Student: The target is the sigma-24 subunit of bacterial RNA polymerase, ECF subfamily, or possibly one domain of it.

Target sequence: MNDYKILKYFINGEREKAFKQLYKLYPKIESLILSKGGNKHDASDVFQEALIILYRNLEKNNFTLTSSFYTYLYSVSRFVWSDIQKKEAKIVFNSLNENEESILETIKEEKRFKLAEQAFSELGERCRQLLLLFYHKRSSFKDIAKMMQFSSDKIAKNQKYKCLSKARAIYKNQVNNLS

Starting minibinder: NEDEELMESLEKYAKLYKKEAKKSGDTEKLKRYINSLKFFAIIFPDSDESAREIIEKLEKIKNE

The two are predicted to dock like this:
Amino acid sequence: MNDYKILKYFINGEREKAFKQLYKLYPKIESLILSKGGNKHDASDVFQEALIILYRNLEKNNFTLTSSFYTYLYSVSRFVWSDIQKKEAKIVFNSLNENEESILETIKEEKRFKLAEQAFSELGERCRQLLLLFYHKRSSFKDIAKMMQFSSDKIAKNQKYKCLSKARAIYKNQVNNLS
Amino acid sequence: NEDEELMESLEKYAKLYKKEAKKSGDTEKLKRYINSLKFFAIIFPDSDESAREIIEKLEKIKNE
Repeated sequence: MNDYKILKYFINGEREKAFKQLYKLYPKIESLILSKGGNKHDASDVFQEALIILYRNLEKNNFTLTSSFYTYLYSVSRFVWSDIQKKEAKIVFNSLNENEESILETIKEEKRFKLAEQAFSELGERCRQLLLLFYHKRSSFKDIAKMMQFSSDKIAKNQKYKCLSKARAIYKNQVNNLS
Repeated sequence: NEDEELMESLEKYAKLYKKEAKKSGDTEKLKRYINSLKFFAIIFPDSDESAREIIEKLEKIKNE
């Protein structure tokens, strides 16, 4: 599920496209409701109510999607089904309607994180290996030079700097291409 | 200091992702998001030691 694309559809006012993508989640929500004693009619009603709640919260300025649309709809569907079974008011659903600004900020930050990962996927294998050894494994340049067959730790250090510059350049190009 | 502010921001996101993973039970999504943060933490900090420290903290949060 492409959460980023769905959220862009909502922001751009293309809600029919957004809902069309969200309906791809229906079989998973149906399985949830069936497993909790509902029938297919119940599952359809619960999912449609969950979509209405999602849409109303996205229209408010204070809604935050801190997880995926699937996780959100799964949680809301559980609460809707519980309320249907108890025939109670939806006080819990009002508490889910916060921080539209946080949704937009989450889209921007998750995109930046994914672009960084993509920049790493575009590096050559030696650059990726070097940067992961240095940053993730905390290997010394002396050990990196031995493992990657550089003639000295000074050369490994210079190559690390070049690899990092390349990753940063790829990342910046990707960010610029999205403006 | 900009690297310290970055560390605090990335820790905030990692903790938010972890809270959501507890609610949903989707631990594979948590791992993916934290791995993305770890790549970002290579590129963005000004100092190598700050980058290494941020990555170590993110890994600890993922494994808690």

Tutor: All structures and binding effects here are computed predictions; none comes from a laboratory measurement.

Student: The binder's Ala51 rests against the target's Tyr135. What happens to binding with Ala51Ile?

Tutor: It probably deteriorates sharply, and the mutation is dropped. The variant has no reliably predicted position on the target, so its contacts are unknown. A bulky, branched side chain may not fit where alanine's methyl group meets the ring.

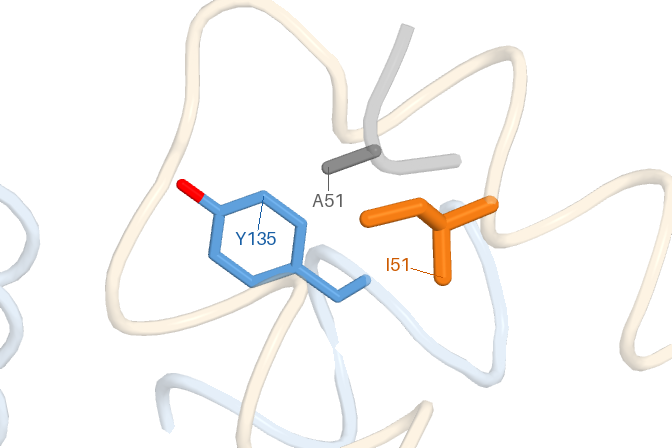
Ala51Ile overlaid on the earlier design's pose near Tyr135, with the old side chain gray, the new one orange and target residues blue. Only one of the repeated predictions is pictured each time, with dashes for its possible hydrogen bonds; the text follows the consensus of the predictions, so the two can differ.

Student: Binder Tyr13 touches target Glu109 and Phe113. Binder Arg52 lies against Phe134, Tyr135 and Arg138, with hydrogen bonds involving Phe134, Arg138 and Ser139. How does binding shift, if at all, with Tyr13Lys + Arg52Trp?

Tutor: Predicted binding doesn't shift appreciably, so neither stays. Lys13 forms a salt bridge with Glu109 and still touches Phe113. Trp52 preserves the packing but only the Phe134 hydrogen bond, and binder Glu49 loses its salt bridge to Arg138. Gains and losses may cancel.

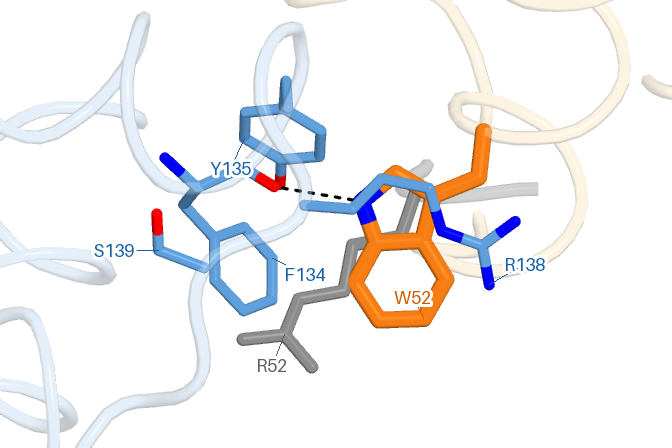
Arg52Trp beside target Phe134, Tyr135, Arg138 and Ser139.

Student: Binder Tyr33 only grazes target Glu110. Does Tyr33His lose or gain affinity?

Tutor: It gains predicted affinity and becomes the working design. His33 makes no lasting target contact, though binder Asp48 gains a hydrogen bond to target Tyr161. The benefit may be indirect; the contacts don't clearly explain it.

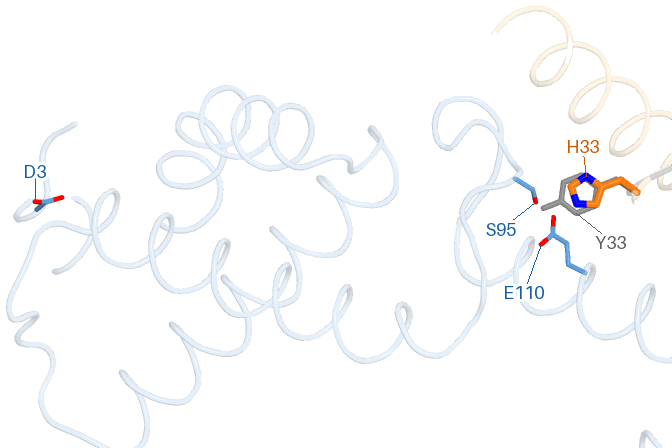
Tyr33His with target Asp3, Ser95 and Glu110.

Student: Binder Lys19 has no stable contact, while Ser36 touches target Phe113 and hydrogen-bonds to Glu117. Does Lys19Leu + Ser36Thr make a better binder?

Tutor: No, it is predicted to be no different, and we leave it. Thr36 retains serine's contacts, as suits another hydroxyl side chain. The binder shifts position, with Leu19 meeting target Lys86 and its first helix also reaching Arg78, Phe79 and Gln85, to no net advantage.

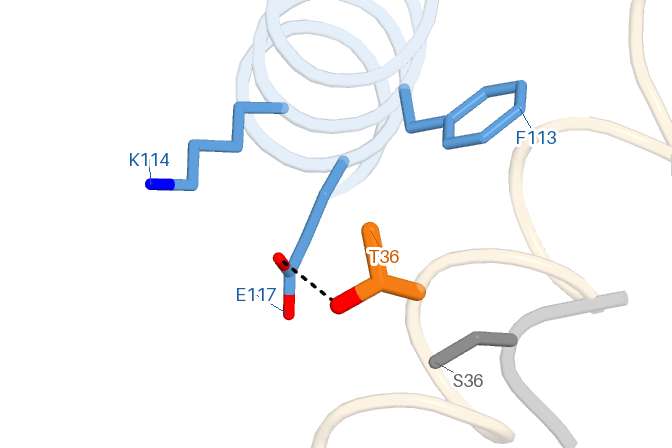
Ser36Thr beside target Phe113, Lys114 and Glu117.

Student: Binder Leu16 touches target Leu96, and Lys19 still has no regular partner. Give me a call on Leu16Glu + Lys19Ser: keep, cut or indifferent?

Tutor: Indifferent; computed binding is flat, so the working design stands. Neither new residue holds a target contact, which suggests the leucine's packing is dispensable.

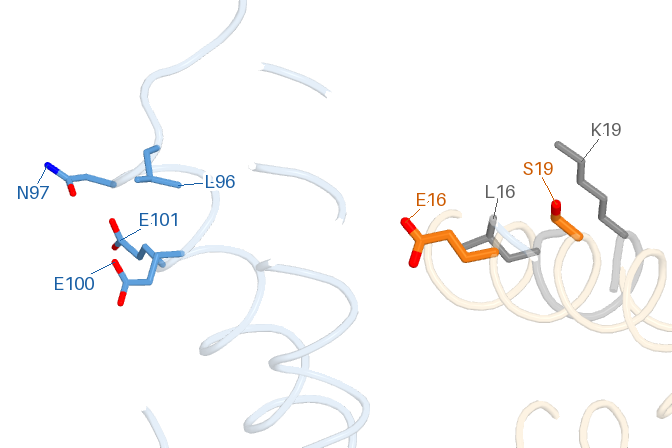
Leu16Glu + Lys19Ser with target Leu96, Asn97, Glu100 and Glu101.

Student: Binder Ser9 makes no persistent contact, and Ser36 still meets target Phe113 and Glu117. What happens with Ser9Lys + Ser36Arg?

Tutor: Binding probably improves, and both join Tyr33His in the working design. Lys9 forms a salt bridge with Glu109. Arg36 forms one with Glu117 and lies along Phe113 and Lys114. Long, positive side chains plausibly suit these glutamates, despite like charges nearby at target Arg112 and Lys114. Binder Tyr17 and Glu20 also pick up Val92 and Ile91, while Tyr13 leaves Thr106. Since the mutations arrive together, neither can be credited alone.

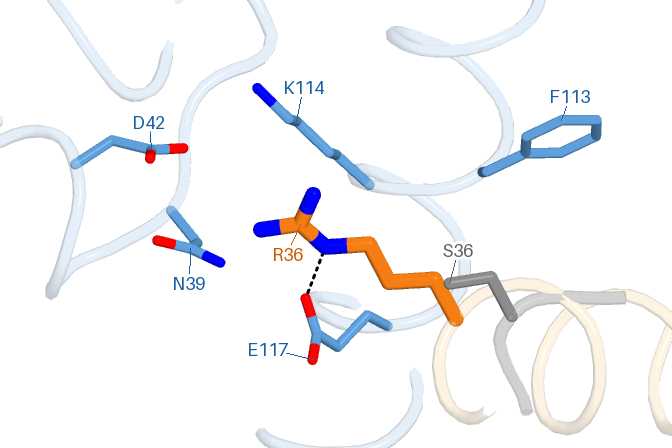
Ser36Arg with target Asn39, Asp42, Phe113, Lys114 and Glu117.

Student: Binder Leu16 now sits against target Val92, Ser95 and Leu96. How does Leu16Ala shift binding?

Tutor: There is no real shift in the prediction, so leucine stays. Ala16 still touches Ser95 and Leu96 but loses Val92, and binder Ile42 loses target His136. Binder Tyr13 now reaches Leu96, perhaps compensating for the smaller side chain.

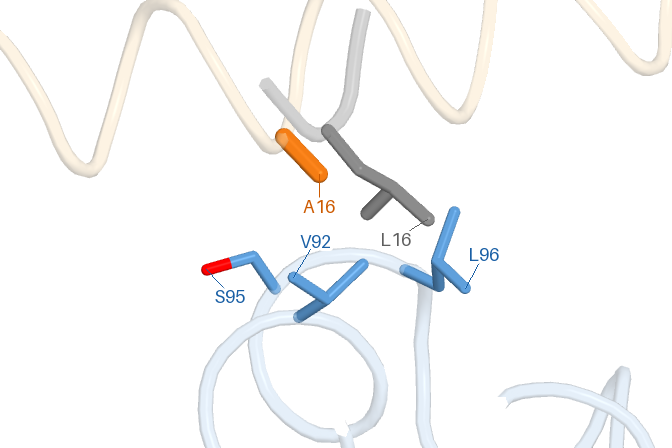
Leu16Ala beside target Val92, Ser95 and Leu96.

Student: Binder Phe39 contacts target Glu117, Phe120 and His136, and Arg52 has its packing and hydrogen bonds around Tyr135. Does Phe39Lys + Arg52Lys lose or gain affinity?

Tutor: Neither is predicted, and the pair is set aside. Lys39 keeps Glu117 and Phe120 but loses His136. Lys52 keeps its packing and backbone hydrogen bond to Arg138, while the bonds to Phe134 and Ser139 disappear. Lysine's hydrocarbon stem may supply enough packing at both sites.

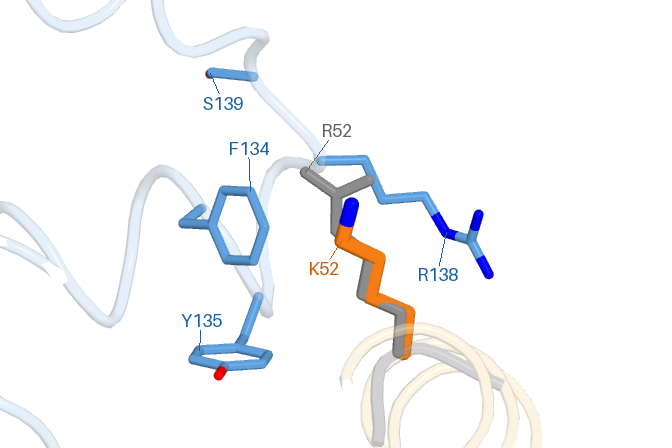
Arg52Lys beside target Phe134, Tyr135, Arg138 and Ser139.

Student: Binder Tyr13 leans on target Glu109 and Phe113. Does Tyr13Phe make a better binder?

Tutor: No, modelled binding is much the same, so tyrosine remains. Phe13 holds both contacts and adds Thr106 and Glu110, while binder Tyr17 loses Val92. The hydroxyl seems unnecessary, and the earlier lysine variant suggests even the ring may be replaceable.

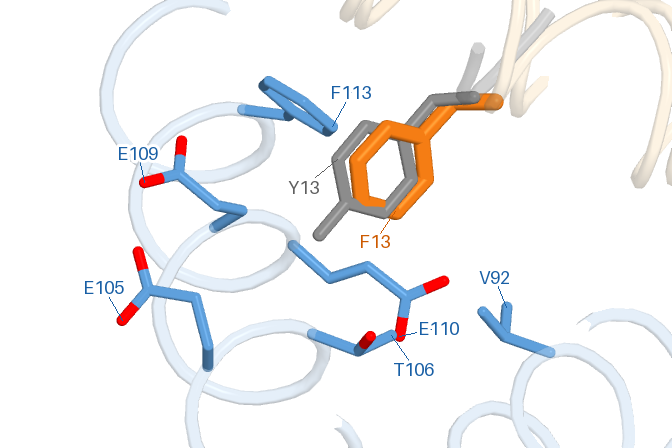
Tyr13Phe with target Thr106, Glu109, Glu110 and Phe113.

Student: Binder Ile42 nestles against target Phe120, Tyr135 and His136. Keep, cut or indifferent on Ile42Glu?

Tutor: Cut; predicted binding worsens. Glu42 still touches Phe120 and Tyr135, and it hydrogen-bonds to His136. That bond probably cannot repay the cost of pulling a charged group out of water into a largely hydrophobic, aromatic site.

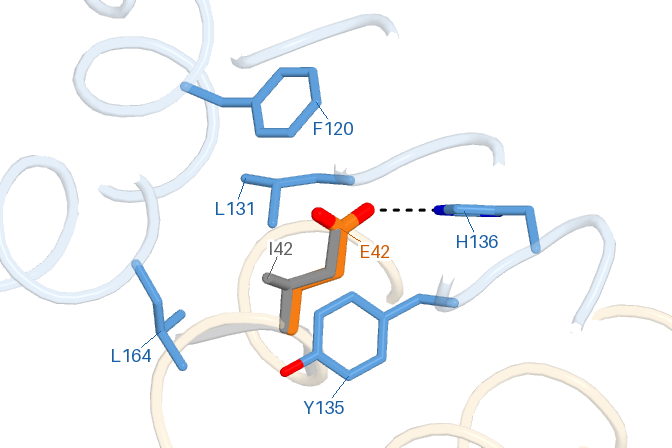
Ile42Glu among target Phe120, Leu131, Tyr135, His136 and Leu164.

Student: What happens with Phe39Lys alone, replacing the binder ring that meets target Glu117, Phe120 and His136?

Tutor: Binding probably stays level, and Phe39 is retained. Lys39 again touches only Glu117 and Phe120, with no salt bridge, while binder Ile42 gains target Leu131. Position 39 may tolerate a charge because lysine can pack with its stem and leave its tip in water.

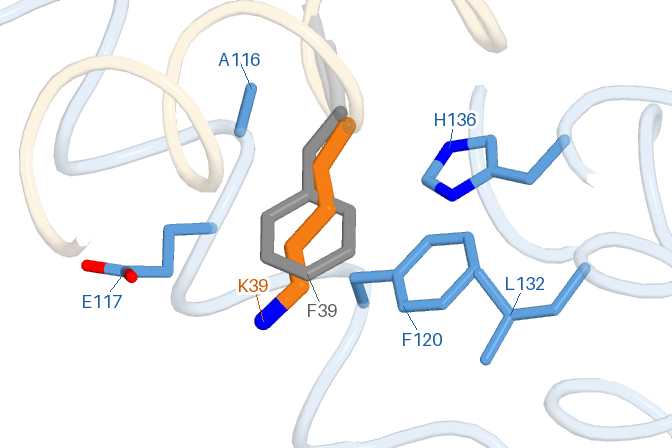
Phe39Lys near target Ala116, Glu117, Phe120, Leu132 and His136.

Student: How does binding shift with Leu16Lys, given the binder leucine's contacts with target Val92, Ser95 and Leu96?

Tutor: It isn't expected to shift, so the working design is unchanged. Lys16 trades those contacts for a salt bridge with Glu110. Binder Tyr17 moves from Val92 to Glu110, and Glu20 loses Ile91. This part of the first helix appears to have several comparable ways of meeting the target.

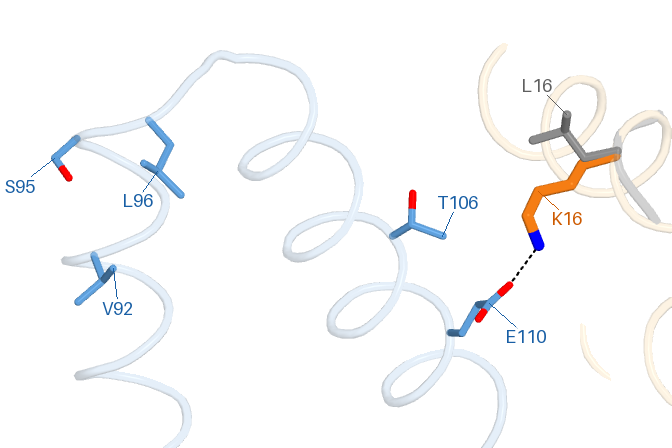
Leu16Lys with target Val92, Ser95, Leu96, Thr106 and Glu110.

Student: Binder Arg52 hydrogen-bonds to the backbone of target Phe134 and Ser139, and lies against Tyr135 and Arg138. Does Arg52Lys by itself lose or gain affinity?

Tutor: The prediction shows neither gain nor loss, and arginine stays. Lys52 preserves the packing but loses those two bonds, and binder Glu49 loses its salt bridge to Arg138. Together with the tryptophan candidate, this suggests that covering the surface matters more than arginine's particular bonds.

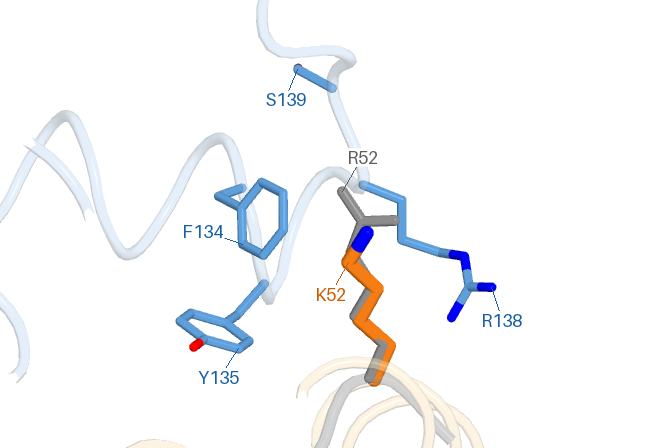
Arg52Lys with target Phe134, Tyr135, Arg138 and Ser139.

Student: Binder Lys15 has no consistent target contact, and Leu16 touches target Val92, Ser95 and Leu96. Does Lys15Arg + Leu16Ala make a better binder?

Tutor: No, it is computed to be about equal and isn't adopted. Arg15 finds no partner either, and Ala16 behaves as before. Binder Lys12 gains a salt bridge to target Glu98 with no evident benefit, perhaps because exposed charge pairs compete with water.

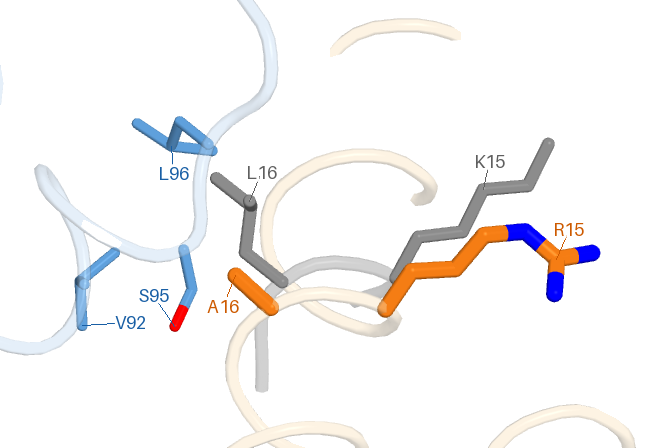
Lys15Arg + Leu16Ala with target Val92, Ser95 and Leu96.

Student: What's your call on Leu16Ala + Phe39Lys, replacing the binder's leucine at target Val92, Ser95 and Leu96 and its ring at Glu117, Phe120 and His136?

Tutor: Indifferent; predicted binding is flat, so neither is carried forward. Ala16 loses Val92, Lys39 loses His136, and binder Arg52 loses its backbone hydrogen bond to Arg138. Each mutation is neutral alone, and the remaining packing apparently suffices when they are combined.

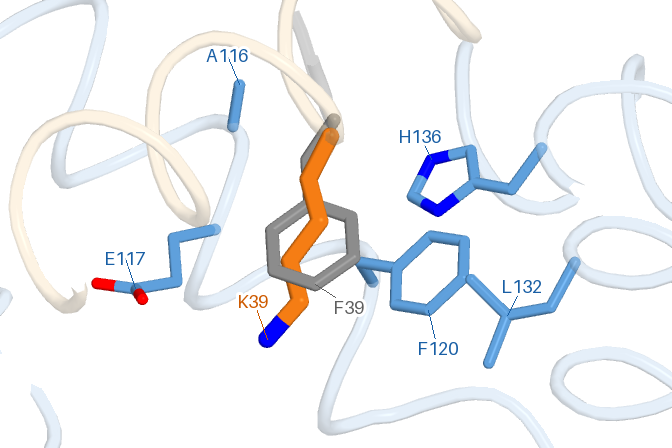
Phe39Lys beside target Ala116, Glu117, Phe120, Leu132 and His136.

Student: Which design comes out best overall?

Tutor: The working design with Ser9Lys + Tyr33His + Ser36Arg. It is predicted to bind far better than the starting design, with a confidently modelled interface.

Its sequence is: NEDEELMEKLEKYAKLYKKEAKKSGDTEKLKRHINRLKFFAIIFPDSDESAREIIEKLEKIKNE

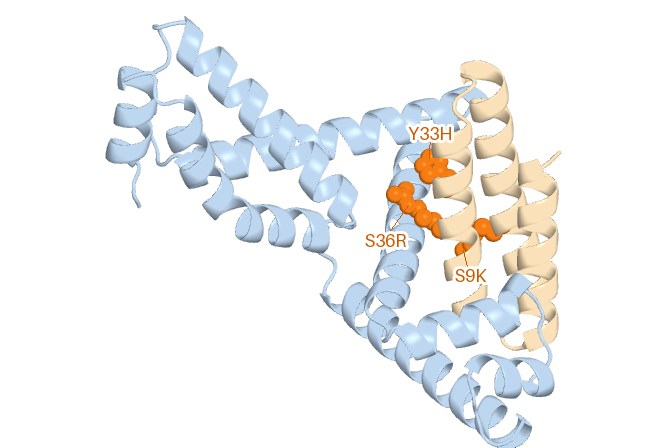
The whole final complex, with the target pale blue, the binder pale orange and the side chains that differ from the start as orange spheres.

Student: So what does this target want from a binder?

Tutor: The predictions favor hydrophobic packing around two aromatic patches. Binder Leu10, Tyr13, Leu37 and Phe40 surround target Phe113, while Ile42, Ala51 and Ile55 meet Tyr135, with Ile42 also reaching Phe120. Binder Ile43 and Phe44 extend the interface to Arg168 and Tyr171, and Asp48, Glu49 and Glu56 pair with Lys160 and Arg138. Of these binder positions, only 13, 42 and 51 are tested by mutation.

The predictions also favor long, positive side chains at 9 and 36, taken together, facing target Glu109 and Glu117, and histidine over tyrosine at 33, for unclear reasons. Positions 13, 39 and 52 accept either a ring or a long basic side chain, and 16 accepts varied sizes and charges, so extra contacts there seem to buy little. The modelled interface does best with position 51 small and position 42 hydrophobic: avoid bulk at the first and negative charge at the second.